Researcher: The target is an esterase from Bacteroidota, possibly just one domain of it, with this sequence: MERVELNMPEKVLFTTRIPLRITDMNYSGHLGNDAVLSIAHEARIQFFSHFGFTEMNLGGTGIIMADAAIKFISEAFAHEVLDVTMSVDGFTRVGFSLFYHFRSQNRDVAIIRTNIVCFDYENRKVVSLPPHVKDMWI

The starting design is a 65-residue minibinder: SDDETIEVSNLQEFDFTVRVYASEKDGKPTARAEVDKPNVSVKAEFYEDEDGNPVLVISFTFKKS

Backbone model:
Amino acid sequence: MERVELNMPEKVLFTTRIPLRITDMNYSGHLGNDAVLSIAHEARIQFFSHFGFTEMNLGGTGIIMADAAIKFISEAFAHEVLDVTMSVDGFTRVGFSLFYHFRSQNRDVAIIRTNIVCFDYENRKVVSLPPHVKDMWI
Amino acid sequence: SDDETIEVSNLQEFDFTVRVYASEKDGKPTARAEVDKPNVSVKAEFYEDEDGNPVLVISFTFKKS
């Protein structure tokens, strides 16, 4: 197994604020692990929308998530608002890595990375990352 | 050393649901995952980084039908 080191790239491309709700908490009253990925998904939709894209149309292609990695740093609670900062790195011919930094009240809550691969759902194949998409994030 | 089950469902990016179970074996964090979609395999790993922070990694393999 190759261990992943999760650190945010320096270039910030997008920031949003996402309020935590009671339904985001697990039984113990802390932000649930499944909620972290759900909130990251919301942030990703906002990120793509900010650049004029959707998950189904990223410059003419769909996407798949090849993997996700979550570093849990501190707990967060329902009455808090997450500051979510997003960066992109790890460009390849067919994809990129999205990075998500969750902070609350000046505390680091989590760092998430999702590796994204451009995908043609109709033909069920991996396709190249459109250059104009990459150019917006460099 | 308590076992903890972490359910990660409804990842929606791939039109399927993934369940991830995190636990501890021999004092080390472990994880496994399952997916309810044919031709998709999932692997999960759970460990601590150099600063003691828990890290969960979920990886997908997509097979042609």

How does it sit?

Modeller: The structures and outcomes here come from a structural model, so they are likely but unverified predictions. The binder's fifth strand pairs with a target strand: binder Pro54, Leu56, Ile58 and Phe60 make backbone hydrogen bonds to target Phe72, Ile70, Ala68 and Ala66, respectively. Its fourth strand lies along the target's N-terminus.

Researcher: Take the binder edits Leu11Ile and Val55Arg. Loop residue Leu11 has no steady contact, and Val55 rests against target Lys71.

Modeller: The modelled interaction gets much weaker, and the variant has no reliable placement. Arginine beside lysine could bring charge repulsion, though the edits aren't separated. The starting design remains the incumbent, the best so far.

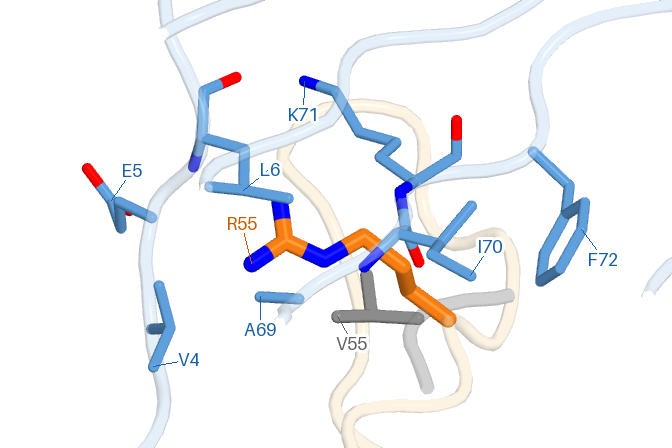
Val55Arg, overlaid on the earlier pose near target Lys71, with the old side chain gray, the new one orange and target residues blue. The close-ups each come from a single predicted structure, whose polar contacts are dashed; the text counts only contacts that most of the models share.

Researcher: What about Leu56Phe? Leu56 bonds to target Ile70 through its backbone.

Modeller: That is predicted to diminish binding, and it is dropped. The model again cannot place the binder with confidence. Perhaps the ring is too bulky for the paired strands.

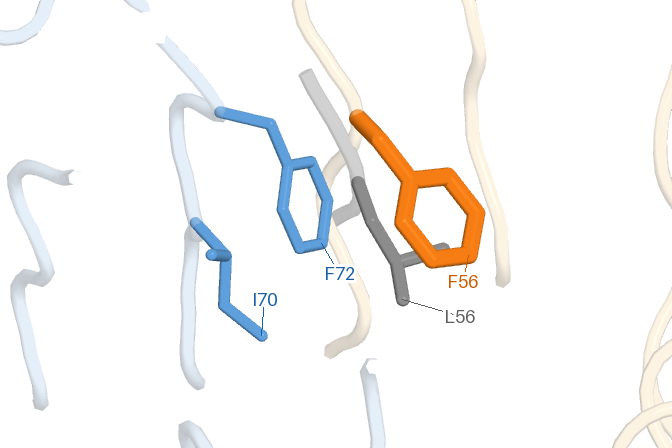
Leu56Phe, overlaid on the earlier pose, with target Ile70 and Phe72.

Researcher: And Glu50Lys with Phe62Tyr? Glu50 has no lasting contact, while Phe62 lies against target Ile64.

Modeller: The modelled interaction gets stronger, so both enter the incumbent. Tyr62 keeps the Ile64 contact and adds a hydrogen bond to the target's Met65 backbone, while Lys50 grazes target Glu5. Tyrosine plausibly helps by adding a polar group without giving up the ring, but either edit could contribute.

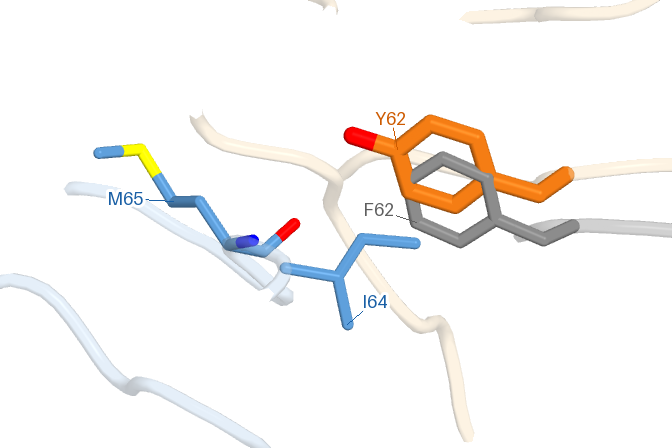
Phe62Tyr with target Ile64 and Met65.

Researcher: How do Ala22Lys and Glu45Leu fare? Ala22, in the second strand, has no steady contact, and Glu45, in the fourth, now just brushes target Arg3.

Modeller: They are predicted to boost binding and are carried forward. Leu45 nestles against target Met1 and Arg3, and binder Gln12 gains a hydrogen bond to the target's Met65 backbone. Lys22 makes no steady contact, so leucine covering the nonpolar parts of those target side chains is the likelier, though unisolated, cause.

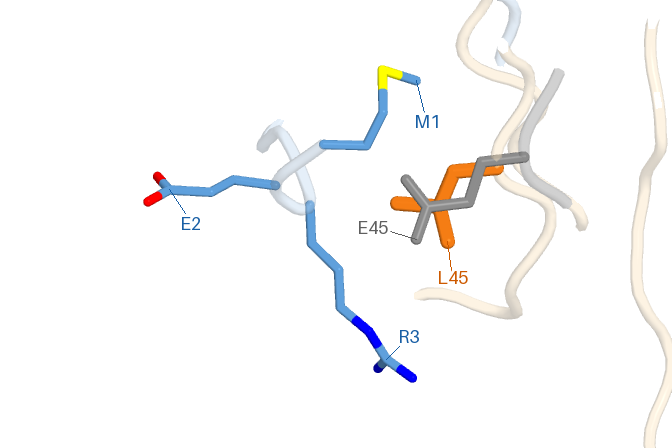
Glu45Leu with target Met1, Glu2 and Arg3.

Researcher: Consider Glu48Lys and Leu56Ala. Glu48 skims target Arg3, and Leu56 pairs with target Ile70.

Modeller: Here the modelled interaction gets weaker, and the incumbent stays. Both contacts survive, but binder Ile6 loses target Asp34 and the Gln12 bond goes. Alanine may support the strand too little, or lysine may be unwelcome near arginine.

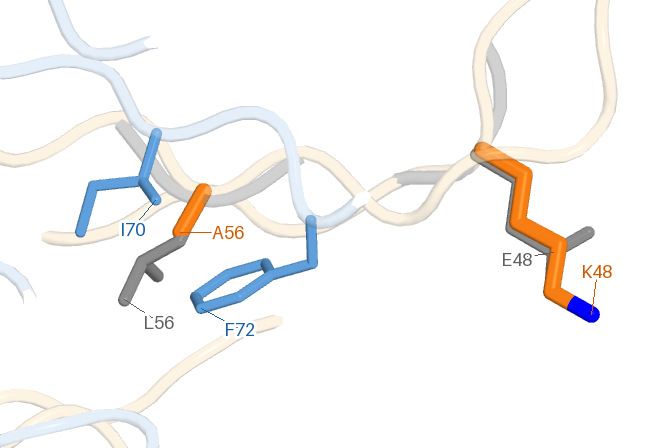
Leu56Ala and Glu48Lys, with target Ile70 and Phe72.

Researcher: What of Leu11Ala and Phe16His? Leu11 now touches target Met65, and loop residue Phe16 has no regular partner.

Modeller: Predicted binding is about the same, so neither is kept. Ala11 meets target Glu55 instead, and His16 finds no partner. Binder Val8 takes up contact with Met65, which may compensate.

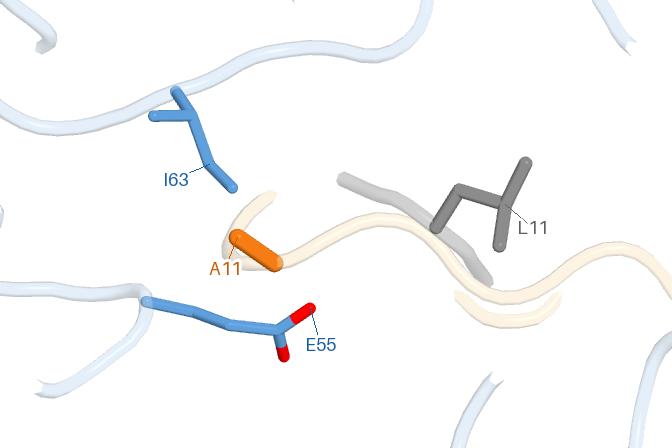
Leu11Ala with target Glu55 and Ile63, the old binder overlaid on the new pose.

Researcher: Suppose it's Leu11Val with Leu45Lys, replacing the leucines that touch target Met65 and target Met1 and Arg3.

Modeller: The modelled interaction hardly changes, and the incumbent stands. The binder shifts, Val11 meets target Glu55, and Lys45 forms a salt bridge with target Glu2. That charge pair may offset the lost nonpolar contact.

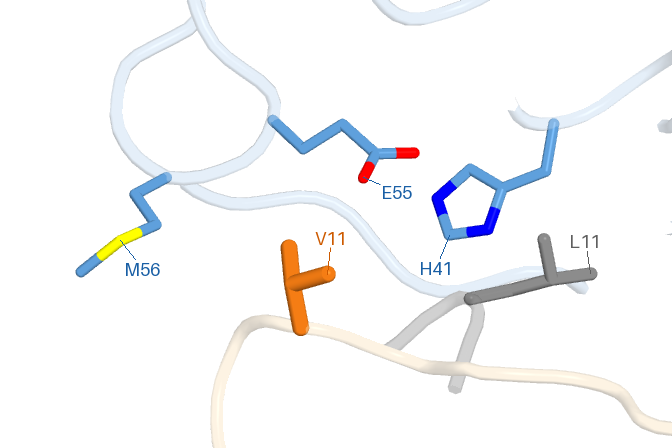
Leu11Val with target His41, Glu55 and Met56, the old binder overlaid on the new pose.

Researcher: Then Leu45Phe and Tyr47Ile? Leu45 covers target Met1 and Arg3, and Tyr47 leans on Arg3 and hydrogen-bonds to the target's Val4 backbone.

Modeller: This pair is predicted to diminish binding and is left behind. The pose moves, Phe45 has no steady contact, and Ile47 touches target Met1 and Val4. Isoleucine cannot replace tyrosine's hydroxyl, which may account for part of the loss.

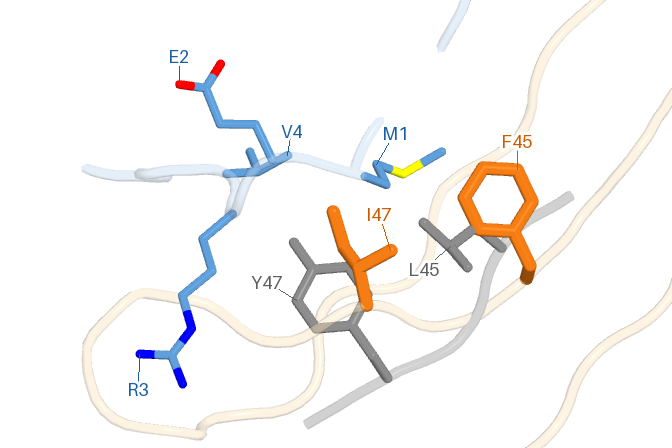
Tyr47Ile and Leu45Phe with target Met1 through Val4.

Researcher: What happens with Ala44Leu and Phe60Leu? Ala44 grazes target Met1, while Phe60 touches target Met65 and pairs with Ala66.

Modeller: The modelled interaction weakens, so the incumbent holds. Both leucines keep those contacts, but binder Gln12 lets go of Met65. The smaller side chain at 60 might fill that patch less well, though the contacts don't settle it.

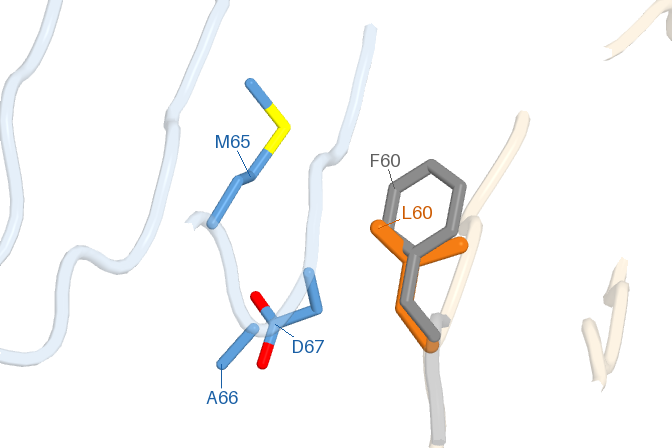
Phe60Leu with target Met65, Ala66 and Asp67.

Researcher: How about Gln12Asn and Ile58Thr? Gln12 contacts target Ile64 and Met65, bonding to the latter's backbone, and Ile58 pairs with target Ala68.

Modeller: Predicted binding diminishes, and both are discarded. Asn12 hydrogen-bonds to target Tyr121 instead, while Thr58 keeps the pairing and adds a bond to the Ala68 backbone. The new bonds may not repay the loss of glutamine's reach or isoleucine's nonpolar bulk.

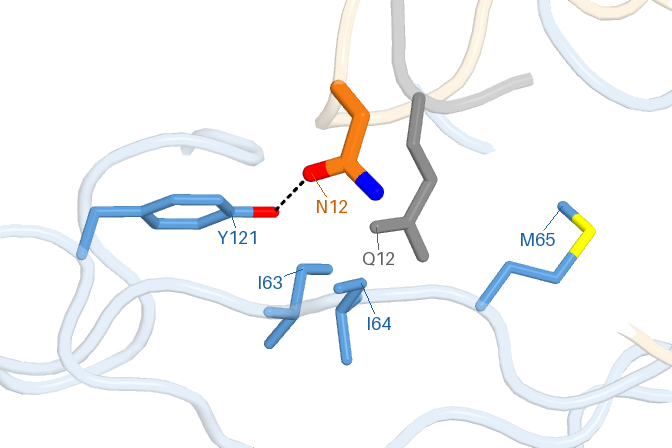
Gln12Asn with target Ile63, Ile64, Met65 and Tyr121.

Researcher: And Pro54Val with Val55Glu? Pro54 rests on target Phe72 and pairs with its backbone, and Val55 touches target Lys71.

Modeller: The modelled interaction gets far weaker, leaving the incumbent in place. The binder shifts and Val54 loses Phe72, so this end of the pairing seems to come undone. Glu55 still touches Lys71, but without a salt bridge.

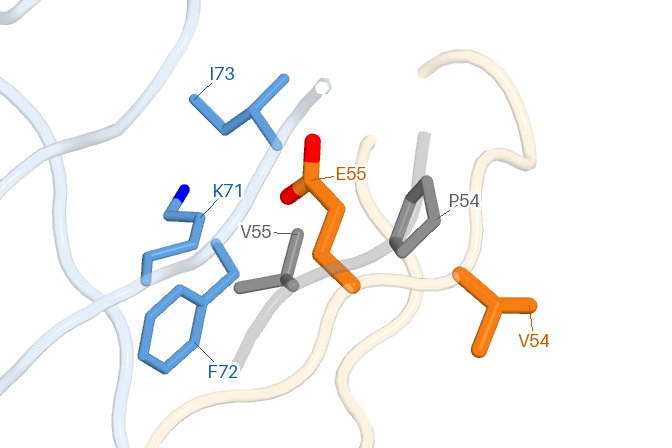
Val55Glu and Pro54Val with target Lys71, Phe72 and Ile73, the old binder overlaid on the new pose.

Researcher: Take Leu45Ser and Ile58His, where Leu45 meets target Met1 and Arg3 and Ile58 pairs with target Ala68.

Modeller: They are predicted to diminish binding and aren't adopted. His58 keeps the backbone bond, but the pose shifts and Ser45 has no steady contact. Serine is probably too short, and position 58 may prefer a nonpolar residue.

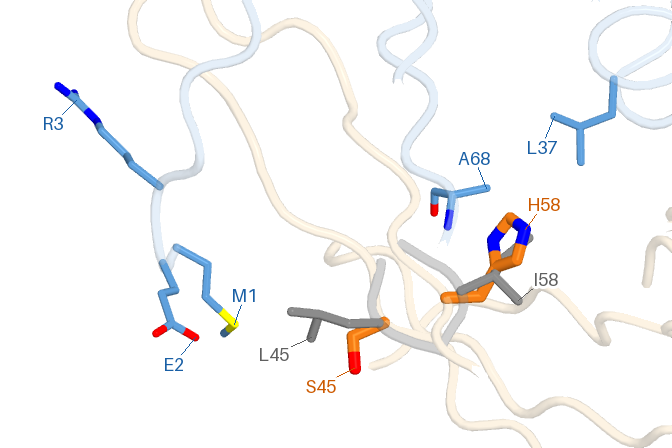
Ile58His and Leu45Ser with target Met1, Glu2, Arg3, Leu37 and Ala68.

Researcher: What does Glu4Gln do? Glu4, in the first strand, hydrogen-bonds to target Asn33.

Modeller: It leaves the modelled interaction essentially unchanged, so Glu4 stays. Gln4 makes the bond too, suggesting that the charge is unnecessary.

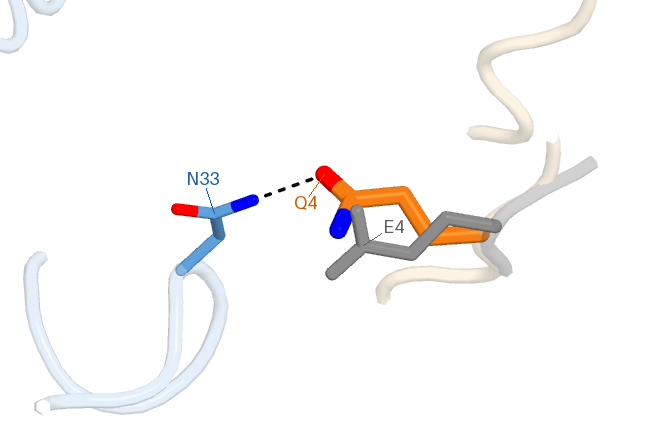
Glu4Gln with target Asn33.

Researcher: What about Asp49Tyr and Asn53Glu? Asp49 has a salt bridge with target Lys71, which Asn53 also touches.

Modeller: Predicted binding diminishes sharply, and the incumbent is retained. The pose shifts, Tyr49 lies against Lys71 and hydrogen-bonds to it, and Glu53 only brushes Lys71 and target Ile73. Losing the salt bridge may matter, as the glutamate doesn't replace it.

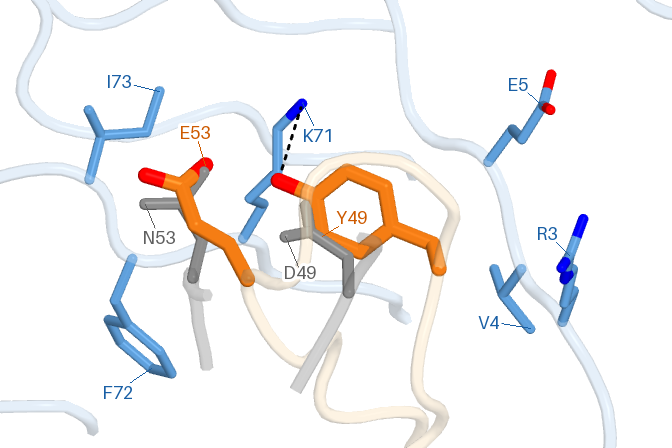
Asp49Tyr and Asn53Glu with target Arg3 through Glu5 and Lys71 through Ile73.

Researcher: And Asn53Leu with Val55Ile, both replacing residues that touch target Lys71?

Modeller: The modelled interaction stays about level, and neither is carried forward. Both keep that contact, and Leu53 also lies against target Ile73. Nonpolar side chains seem acceptable along the lysine's carbon chain.

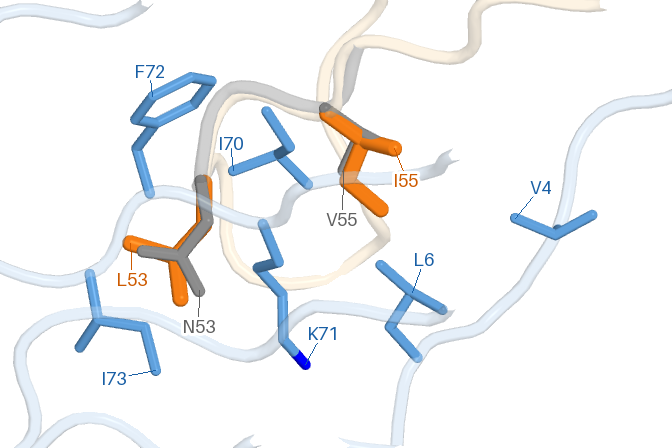
Asn53Leu and Val55Ile with target Val4, Leu6 and Ile70 through Ile73.

Researcher: How does Pro54Arg fare? The proline has both ring contact and backbone pairing with target Phe72.

Modeller: It is predicted to boost binding and joins the incumbent. Arg54 keeps the pairing without the side-chain contact, and binder Lys22 gains a hydrogen bond to target Asn33. The benefit may be indirect. Simply removing proline seems an incomplete explanation, since the variant with valine here lost the pairing.

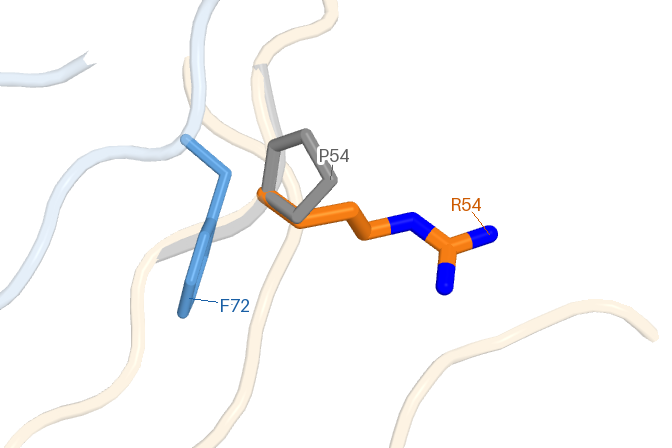
Pro54Arg with target Phe72.

Researcher: Consider Arg54Pro with Lys64Asp. Arg54 pairs with target Phe72, and Lys64 skims target Arg124.

Modeller: The modelled interaction gets weaker, so both are dropped. Pro54 regains the ring contact, binder Asp49 regains its salt bridge, and Asp64 merely skims Arg124, while the Lys22 bond disappears. That fits a preference for arginine at 54, though Asp64 may contribute.

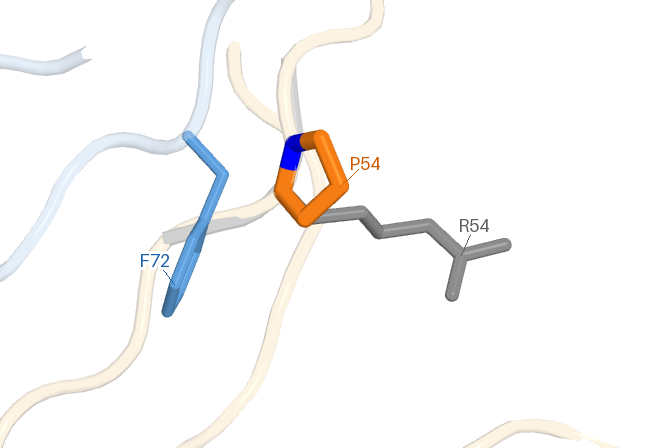
Arg54Pro with target Phe72.

Researcher: What of Phe14Leu and Ser59Arg? Phe14 now has no steady contact, and Ser59 lightly touches target Met1, Ala66 and Asp67.

Modeller: Predicted binding barely moves, and the incumbent remains. Leu14 finds no partner, while Arg59 lies against Met1 and Asp67 without a salt bridge, which may be why it adds little.

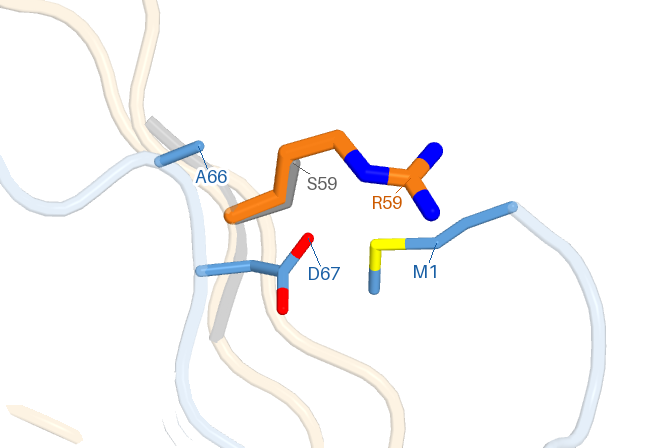
Ser59Arg with target Met1, Ala66 and Asp67.

Researcher: Which design is best overall?

Modeller: The one carrying Ala22Lys, Glu45Leu, Glu50Lys, Pro54Arg and Phe62Tyr. Its modelled interaction is much stronger than the starting design's, and its interface is confidently predicted: SDDETIEVSNLQEFDFTVRVYKSEKDGKPTARAEVDKPNVSVKALFYEDKDGNRVLVISFTYKKS

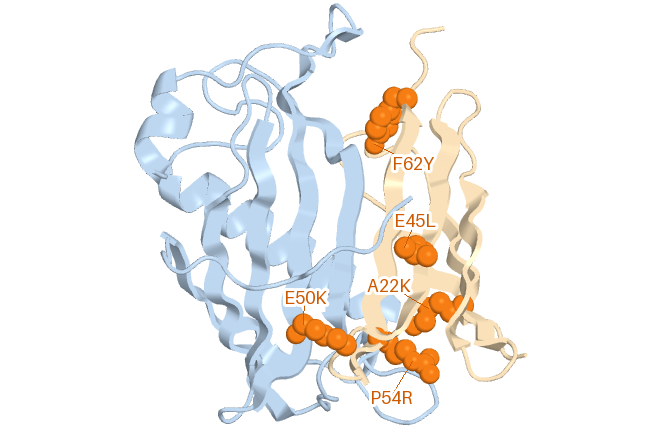
The final complex, with the target pale blue, the binder pale orange and side chains that differ from the start as orange spheres.

Researcher: So what does this target want from a binder?

Modeller: The predictions favor a strand that pairs with target Ala66 through Phe72, using binder Arg54, Leu56, Ile58 and Phe60. Tyr62 beside it supplies a ring for target Ile64 and a hydroxyl for the Met65 backbone. Position 55 suits valine or isoleucine against target Lys71.

At the target's N-terminus, they favor Tyr47, with leucine at 45 for nonpolar contact or perhaps lysine for a salt bridge. Binder Glu4 and Lys22 offer hydrogen bonds to target Asn33, and glutamine also serves at 4.

They argue against phenylalanine at 56. More tentatively, because these edits came in pairs, they disfavor charge at 55, smaller side chains at 56 or 60, polar residues at 58, serine or phenylalanine at 45, isoleucine at 47, and tyrosine at 49 with glutamate at 53.